Engineer: The target is a NIPSNAP domain-containing protein from Mycobacteriaceae, and the minibinder covers a surface where helices meet a strand, with a tryptophan on each element.

Target: MTVVSFVLLRPKPGTNWDAIQKHIKKGCDLARKHGAENVTTLWNVAGGPATGTLAVLSSTADWTSYGKVQESMMADADMQALMSDPKSPIASWETYLSQTIPDI

Starting binder: SERERRAARIRESNRRAVEGVREEALARGLPPELVEVLRRSLQRSLFGEPQTPELFREMREIIRELGVSEADLALGRRAFERHARGALEYAAQ

Folding the sequences together gives this model.
């Protein structure tokens, strides 16, 4: 069983790609620093309302590890600064939490 | 269907966890405004509600203005984690 986090990110209109990439890369690096695994960035090319958004997919071995990663990140000053940056190229984000279904 | 009944039970468990963090934090004597920050944070976490840089800053500012001790912050984080983990482990069954 693996816990999977899917963070959907909506960029601000008109924001250039370099700013978006740098911002998301910082978030991914911080997630890896605090123990998130398989950190992958996606561009949603088709999906109704999700089309044109970005996503960060990551995993942890279990819910305890997920909790530890989240606690570490929320205490990290660089992560707090990133999430509160008034110049953020990201307008909003949402998190969806899943776990793998065994035998599928 | 059984899938719909399971989803309903998970949503109810998540709702109870949100209320549980509020109740535990109040019982520990944490300031009501900090308790509300914890409750809203867990709500967003368990129900996938949007977060923005502005909302995140507002919550950080409330915590800063409250001047809460590091011990109170640690208690609040522990209560949050306990209820979040309980709901997620229930959902994993």
């Amino acid at each position: 069983m693996t816990v999977v986090s899917f963070v959907l990110l909506r960029p601000k209109p008109g924001t250039n790609w370099d700013a978006i990439q740098k911002h998301i890369k910082k978030g991914c690096d911080l997630a890896r620093k605090h123990g998130a695994e398989n950190v992958t960035t996606l561009w949603n090319v088709a999906g109704g309302p999700a089309t044109g958004t970005l996503a960060v997919l990551s995993s942890t071995a279990d819910w305890t590890s997920y909790g530890k990663v989240q606690e570490s990140m929320m205490a990290d000053a660089d992560m707090q600064a990133l999430m509160s940056d008034p110049k953020s190229p990201i307008a909003s984000w949402e998190t969806y939490l899943s776990q793998t279904i065994p035998d599928i | 269907s059984e899938r719909e009944r399971r989803a309903a039970r998970i949503r109810e468990s998540n709702r109870r966890a949100v209320e549980g963090v509020r109740e535990e934090a109040l019982a520990r004597g944490l300031p009501p405004e900090l308790v509300e920050v914890l409750r809203r944070s867990l709500q967003r976490s368990l129900f996938g509600e949007p977060q923005t840089p502005e909302l995140f800053r507002e919550m950080r500012e409330i915590i800063r203005e409250l001047g809460v001790s590091e011990a109170d912050l640690a208690l609040g984080r522990r209560a949050f984690e306990r209820h979040a983990r309980g709901a997620l482990e229930y959902a994993a069954q």

Analyst: The structures and binding effects here are all computational predictions, not measurements.

Engineer: Would you keep or drop the binder substitution Glu81→Asp?

Analyst: Either way; predicted binding hardly shifts. Both acids put a negative charge on binder helix 4 near target Glu71, so any repulsion probably persists. The starting design stays.

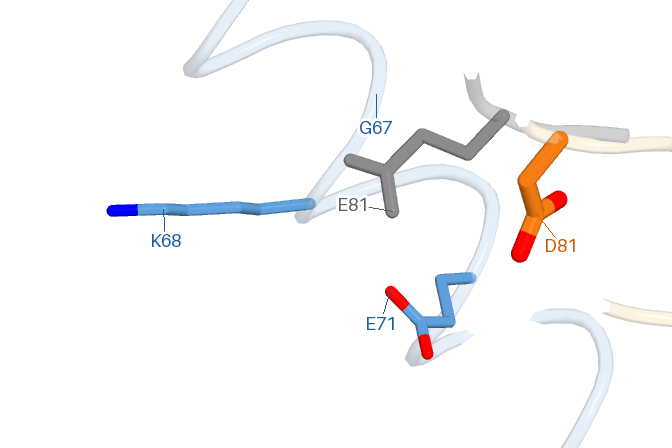
Glu81→Asp near target Gly67, Lys68 and Glu71, with the old side chain gray, the new orange and target residues blue. These views use one predicted model apiece and draw its polar contacts as dashes; some don't hold up in repeat predictions, and the text doesn't count them.

Engineer: Is Arg60→Glu tolerated without loss of affinity?

Analyst: No, predicted affinity falls sharply. From helix 3, arginine hydrogen-bonds to target Ser84 and the Gln80 backbone. The variant cannot be placed reliably, perhaps because glutamate cannot donate those bonds.

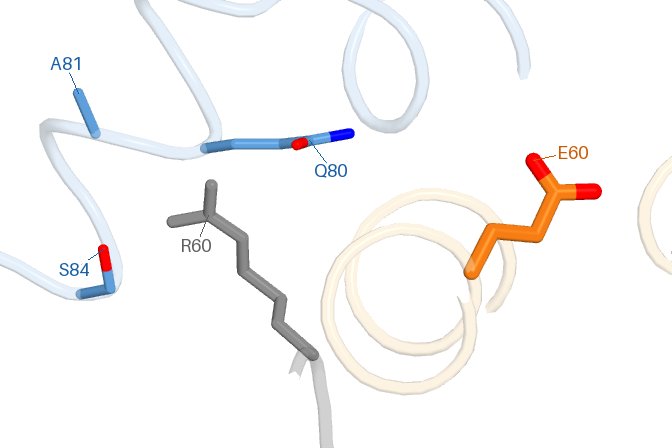
Arg60→Glu, overlaid on the earlier pose, near target Gln80 and Ser84.

Engineer: Does the binder bind better with Arg60→Asn?

Analyst: No, far worse in the prediction, with no dependable binding position. Asparagine can donate hydrogen bonds but may be too short to reach arginine's partners.

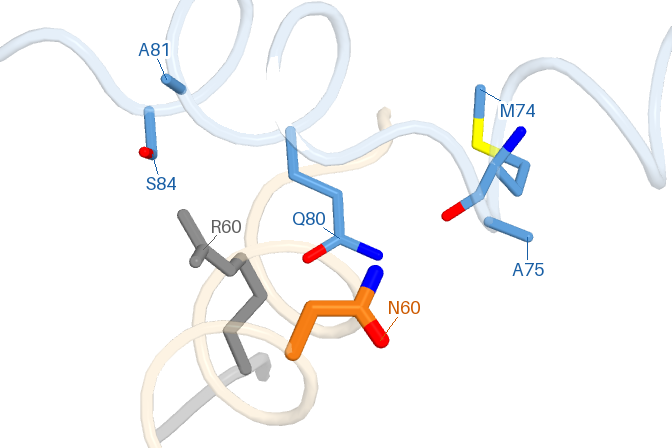
Arg60→Asn, overlaid on the earlier pose, near target Gln80 and Ser84.

Engineer: Would you keep Gln51→Lys/Phe56→Met/Leu88→Glu?

Analyst: Drop it; predicted binding suffers badly. Originally, these positions touch target Trp93, Met83 and Trp63 respectively. The new arrangement is uncertain, and no single substitution can be blamed.

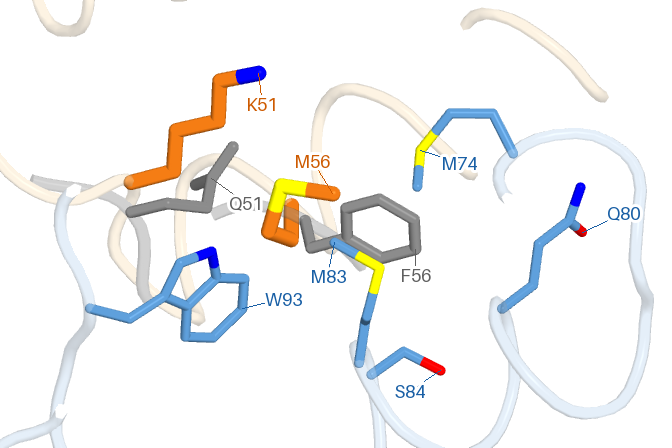
Gln51→Lys/Phe56→Met on the earlier pose, near target Met83 and Trp93.

Engineer: Is Phe56→Val tolerated?

Analyst: No, much of the predicted affinity is lost. The helix 3 ring lies against target Gln80, Met83 and Ser84. Valine yields no trustworthy complex and is probably too small for that space.

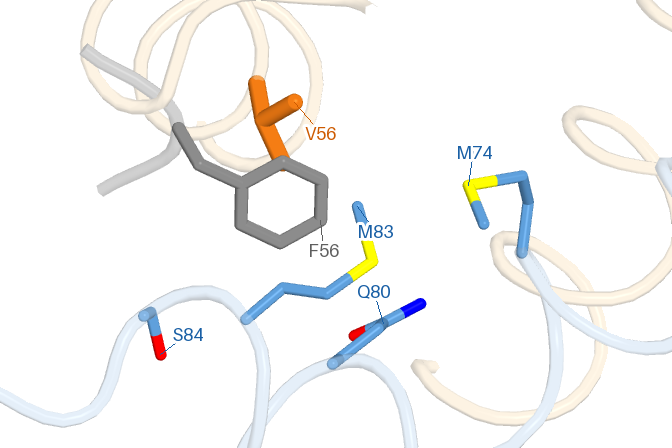
Phe56→Val on the earlier pose, near target Gln80, Met83 and Ser84.

Engineer: Is binding better with Gln51→Ile?

Analyst: No, it is predicted to be far worse. This loop glutamine rests on target Trp93, and their backbones share a hydrogen bond. Isoleucine branches close to the backbone and might disturb that pairing, though its placement is unresolved.

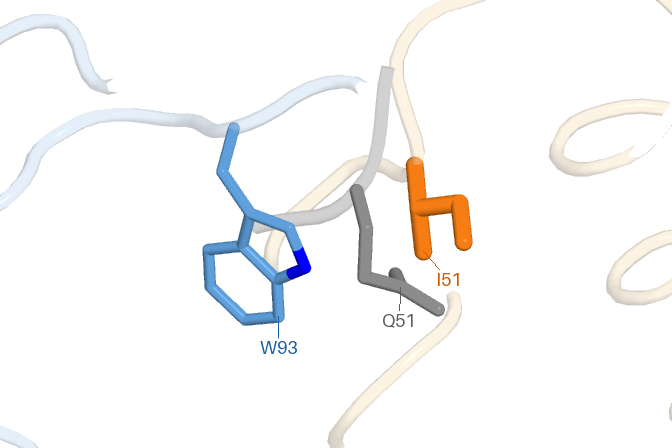
Gln51→Ile on the earlier pose, beside target Trp93.

Engineer: Keep or drop Gly48→Tyr/Arg57→Lys/Ala92→Arg?

Analyst: Drop it; modelled binding suffers greatly. Beforehand, binder Gly48 grazes the target strand, Arg57 meets target Ser84, and the Ala92 backbone bonds to target Gln99. Enlarging two small residues could cause crowding, but no reliable structure confirms that.

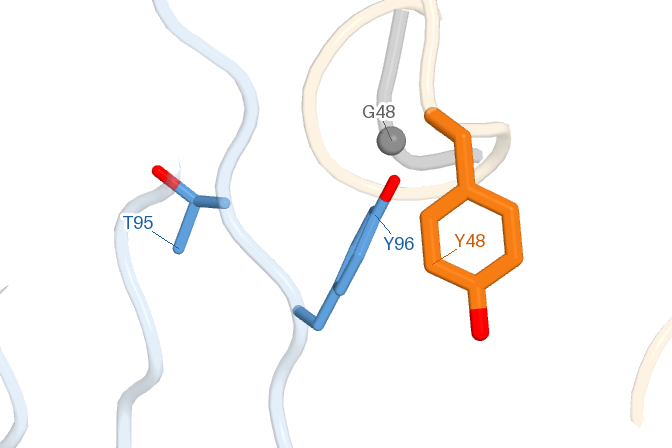
Gly48→Tyr near target Thr95 and Tyr96.

Engineer: Is Thr52→Pro/Leu66→Ala/Glu81→Val tolerated?

Analyst: No, computed affinity drops steeply. The binder's loop Thr52 touches target Ser92, its Leu66 has no steady contact, and its Glu81 faces target Glu71. Proline might distort the loop, but the variant's placement is uncertain and the effects are entangled.

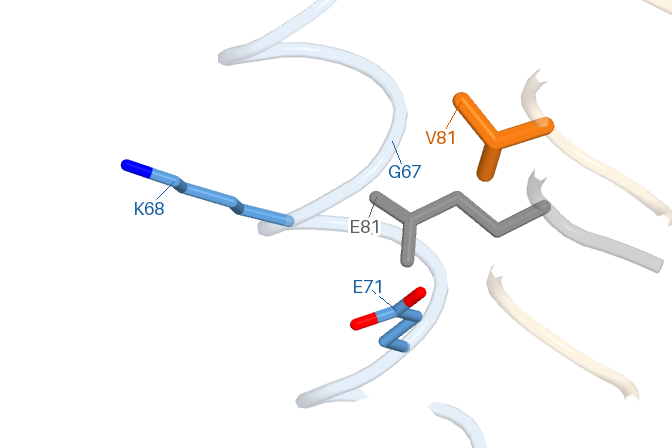
Glu81→Val near target Gly67 and Glu71.

Engineer: Does it bind better with Ser45→His?

Analyst: Yes, predicted binding improves. Serine on helix 2 makes no lasting contact, whereas histidine's larger ring reaches target Tyr66, plausibly filling a gap. Binder Glu81 also gains contact with target Gly67, and binder Ala92 with target Trp63. This becomes the best design so far.

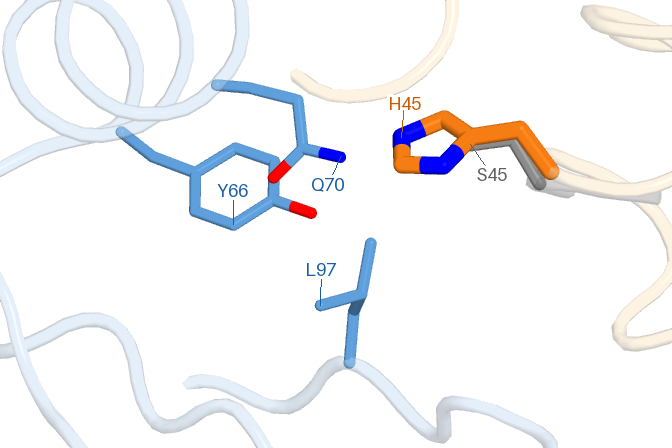
Ser45→His near target Tyr66, Gln70 and Leu97.

Engineer: Would you keep Arg77→Asn/Phe80→Asp/Glu89→Arg on top of that?

Analyst: Drop it; expected binding suffers heavily. On helix 4, Arg77 covers target Met74 and Ala75, Phe80 has no steady partner, and Glu89 leans on target Trp63. Lost packing may matter, but there is no credible new complex to inspect.

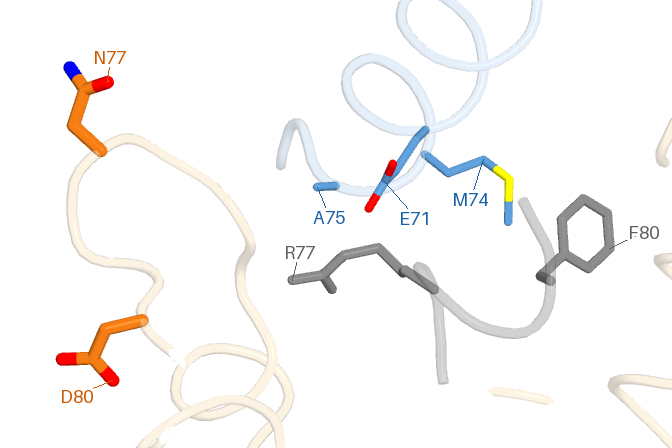
Arg77→Asn/Phe80→Asp on the earlier pose, near target Met74 and Ala75.

Engineer: Is Glu81→Val tolerated as the only new substitution?

Analyst: Yes, and predicted affinity even improves greatly. Valine retains contact with target Gly67 and Glu71, adds Gln70, and removes the like-charge pairing that aspartate preserved, which probably explains the gain. Binder Phe80 now meets target Gln70, and binder Arg85 hydrogen-bonds to target Thr64 and the Trp63 backbone. The earlier loss with this valine therefore likely comes from its companions, although that design also lacks His45. Val81 is carried forward.

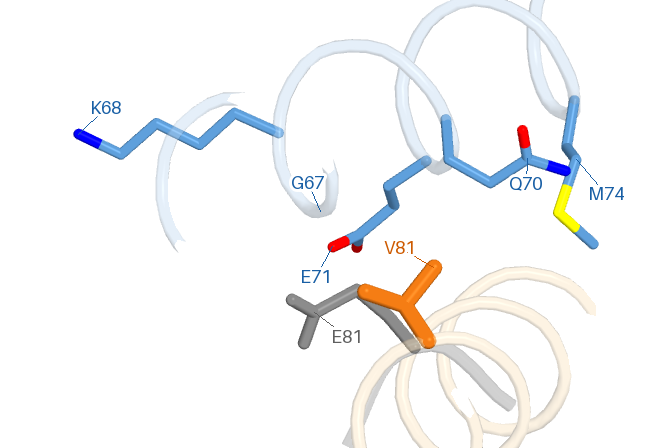
Glu81→Val near target Gly67, Gln70 and Glu71.

Engineer: Is binding better with Gln51→Ile/Pro53→Ala/Arg78→Met?

Analyst: No, far worse as modelled, with no convincing fit. Binder Pro53 normally nestles against target Ser84, Ser88 and Trp93, while binder Arg78 only brushes target Glu71. Gln51→Ile is damaging alone and may suffice to explain this.

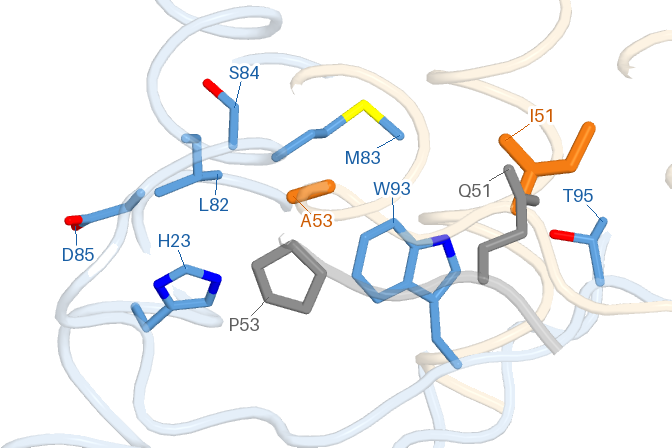
Gln51→Ile/Pro53→Ala on the earlier pose, near target Ser84 and Trp93.

Engineer: Keep or drop Arg60→Gln/Ala79→Leu/Ala91→Asn?

Analyst: Keep it; predicted binding improves. Glutamine, longer than asparagine and a donor unlike glutamate, preserves the bond to target Ser84 but gives up target Gln80. Binder positions 79 and 91 lack steady target contacts before and after. Binder Phe56 gains target Gln80, while several contacts with the target strand disappear. These contacts don't explain the gain, and all three substitutions go forward together.

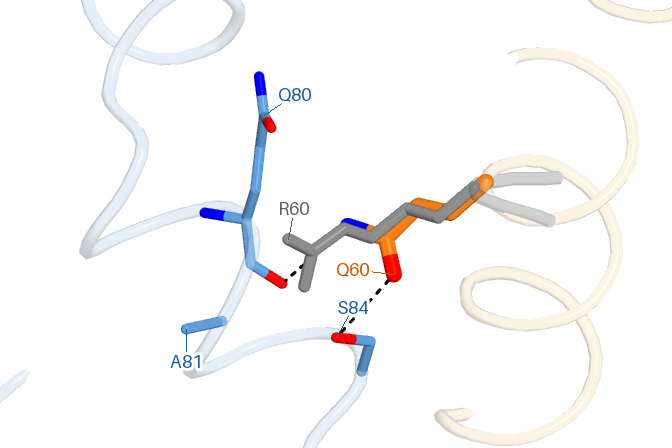
Arg60→Gln near target Gln80 and Ser84.

Engineer: Is His45→Leu tolerated?

Analyst: Yes, with predicted affinity about unchanged. In the best design so far, histidine hydrogen-bonds to target Tyr66 and touches target Leu97. Leucine retains only the latter, suggesting that bulk matters more than the bond. Histidine stays.

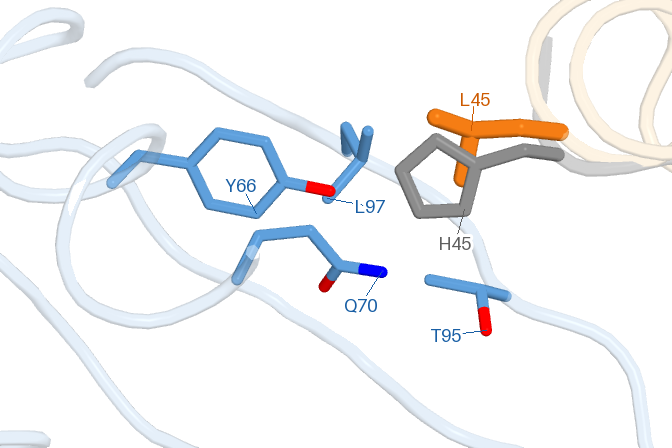
His45→Leu near target Tyr66 and Leu97.

Engineer: Does it bind better with Leu88→Lys?

Analyst: No, computed binding is worse. This helix 4 leucine sits among target Trp63, Tyr66 and Leu97. Lysine loses the tyrosine contact, and its charge probably suits this hydrophobic patch poorly. Binder His45 also switches its bond from target Tyr66 to Gln70.

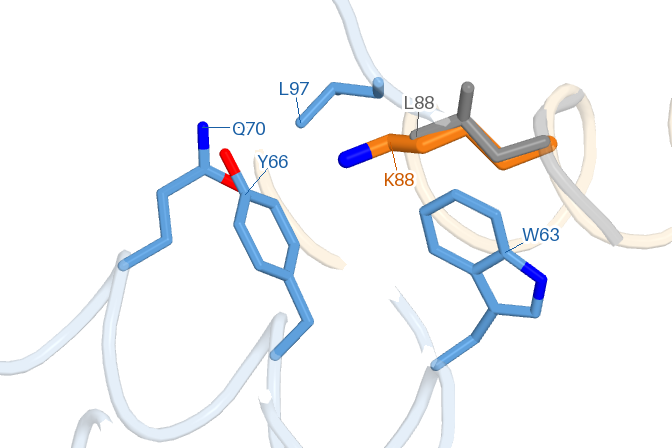
Leu88→Lys near target Trp63, Tyr66 and Leu97.

Engineer: Would you keep Pro50→Ile/Ala74→Leu/Arg85→Ser?

Analyst: Drop it; predicted binding suffers severely. Binder Pro50 and Ala74 only skim the target, but Arg85 lies along target Trp63, Thr64, Tyr66 and Gly67. Losing arginine is the likeliest cause, though the variant's position is unclear and no substitution is isolated.

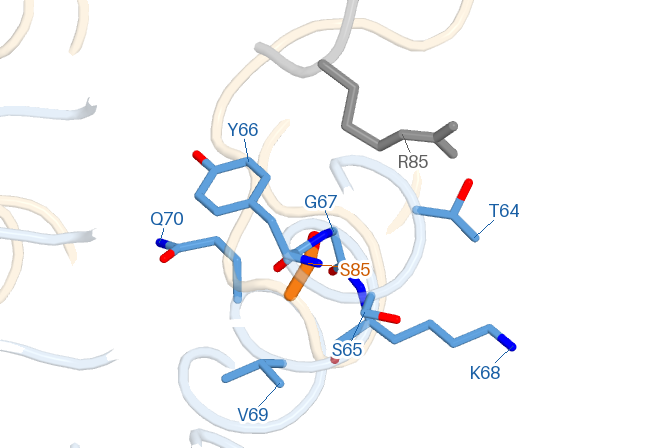
Arg85→Ser on the earlier pose, near target Thr64, Tyr66 and Gly67.

Engineer: Is Gln51→Trp tolerated?

Analyst: Yes, expected affinity is about the same. Tryptophan preserves both the backbone bond and the packing with target Trp93, so isoleucine's problem is probably shape rather than size. Glutamine stays.

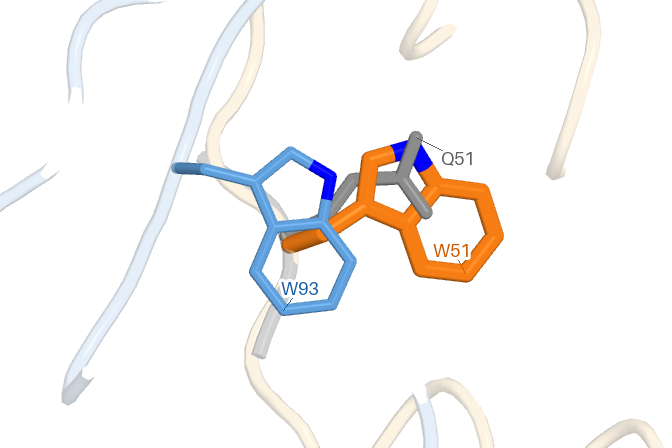
Gln51→Trp beside target Trp93.

Engineer: Is binding better with Arg85→Phe?

Analyst: No, the prediction is far worse. The ring still touches target Trp63 and Thr64 but cannot make arginine's hydrogen bonds to them, and it misses target Tyr66 and Gly67. Bulk alone seems insufficient here.

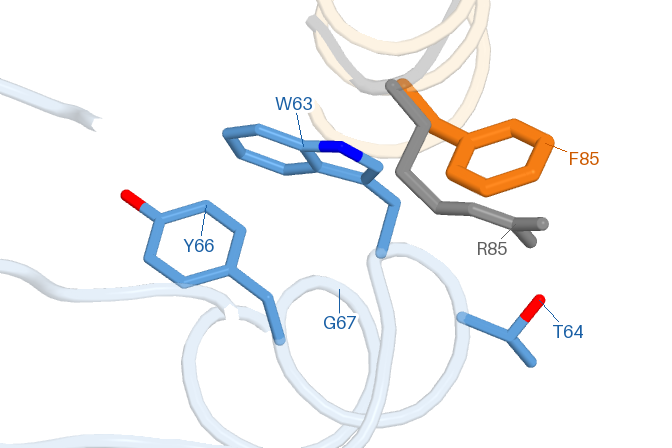
Arg85→Phe near target Trp63, Thr64, Tyr66 and Gly67.

Engineer: Keep or drop Arg77→Asn?

Analyst: Drop it; modelled binding suffers greatly. Asparagine leaves target Met74 and Ala75, instead touching target Glu71 and bonding to the Gly67 backbone. Binder Phe80 and Val81 both lose target Gln70, suggesting that the long arginine helps seat helix 4.

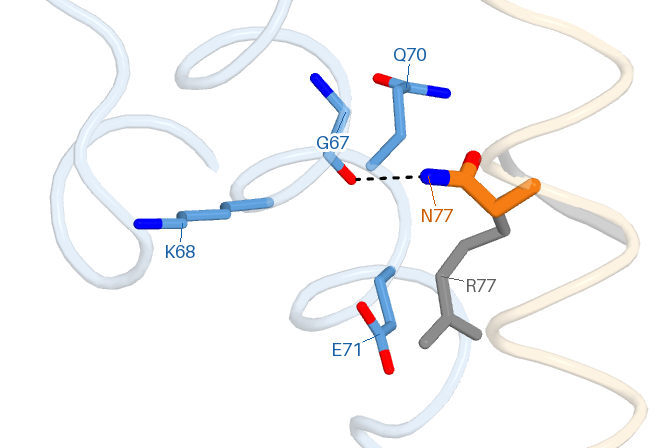
Arg77→Asn near target Gly67 and Glu71, with the old binder overlaid on the new pose.

Engineer: Which design is best overall?

Analyst: The one carrying Ser45→His/Arg60→Gln/Ala79→Leu/Glu81→Val/Ala91→Asn. It has a confidently modelled interface and is predicted to bind far better than the start.

Its sequence: SERERRAARIRESNRRAVEGVREEALARGLPPELVEVLRRSLQRHLFGEPQTPELFREMQEIIRELGVSEADLALGRRLFVRHARGALEYNAQ

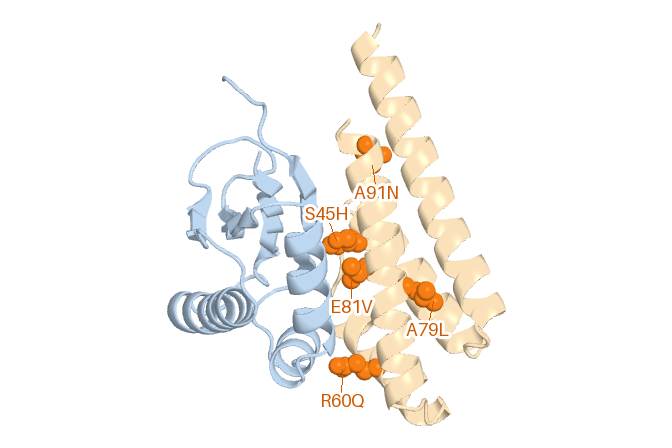
The whole final complex, with the target pale blue, the binder pale orange and side chains that differ from the start as orange spheres.

Engineer: What does this target want from a binder?

Analyst: Along binder helix 4, the predictions favor a long arginine at 77 over target Met74, an uncharged valine at 81 beside target Glu71, a hydrogen-bonding arginine at 85, and a hydrophobic leucine at 88 against target Trp63, Tyr66 and Leu97. Elsewhere on the binder, they favor histidine or leucine at 45, glutamine or tryptophan at 51 with its backbone paired to target Trp93, a large ring at 56, and a donor at 60 long enough to reach target Ser84.

They argue against an acid at 60 or 81, lysine at 88, isoleucine at 51, phenylalanine at 85, and short side chains at 56, 60 or 77.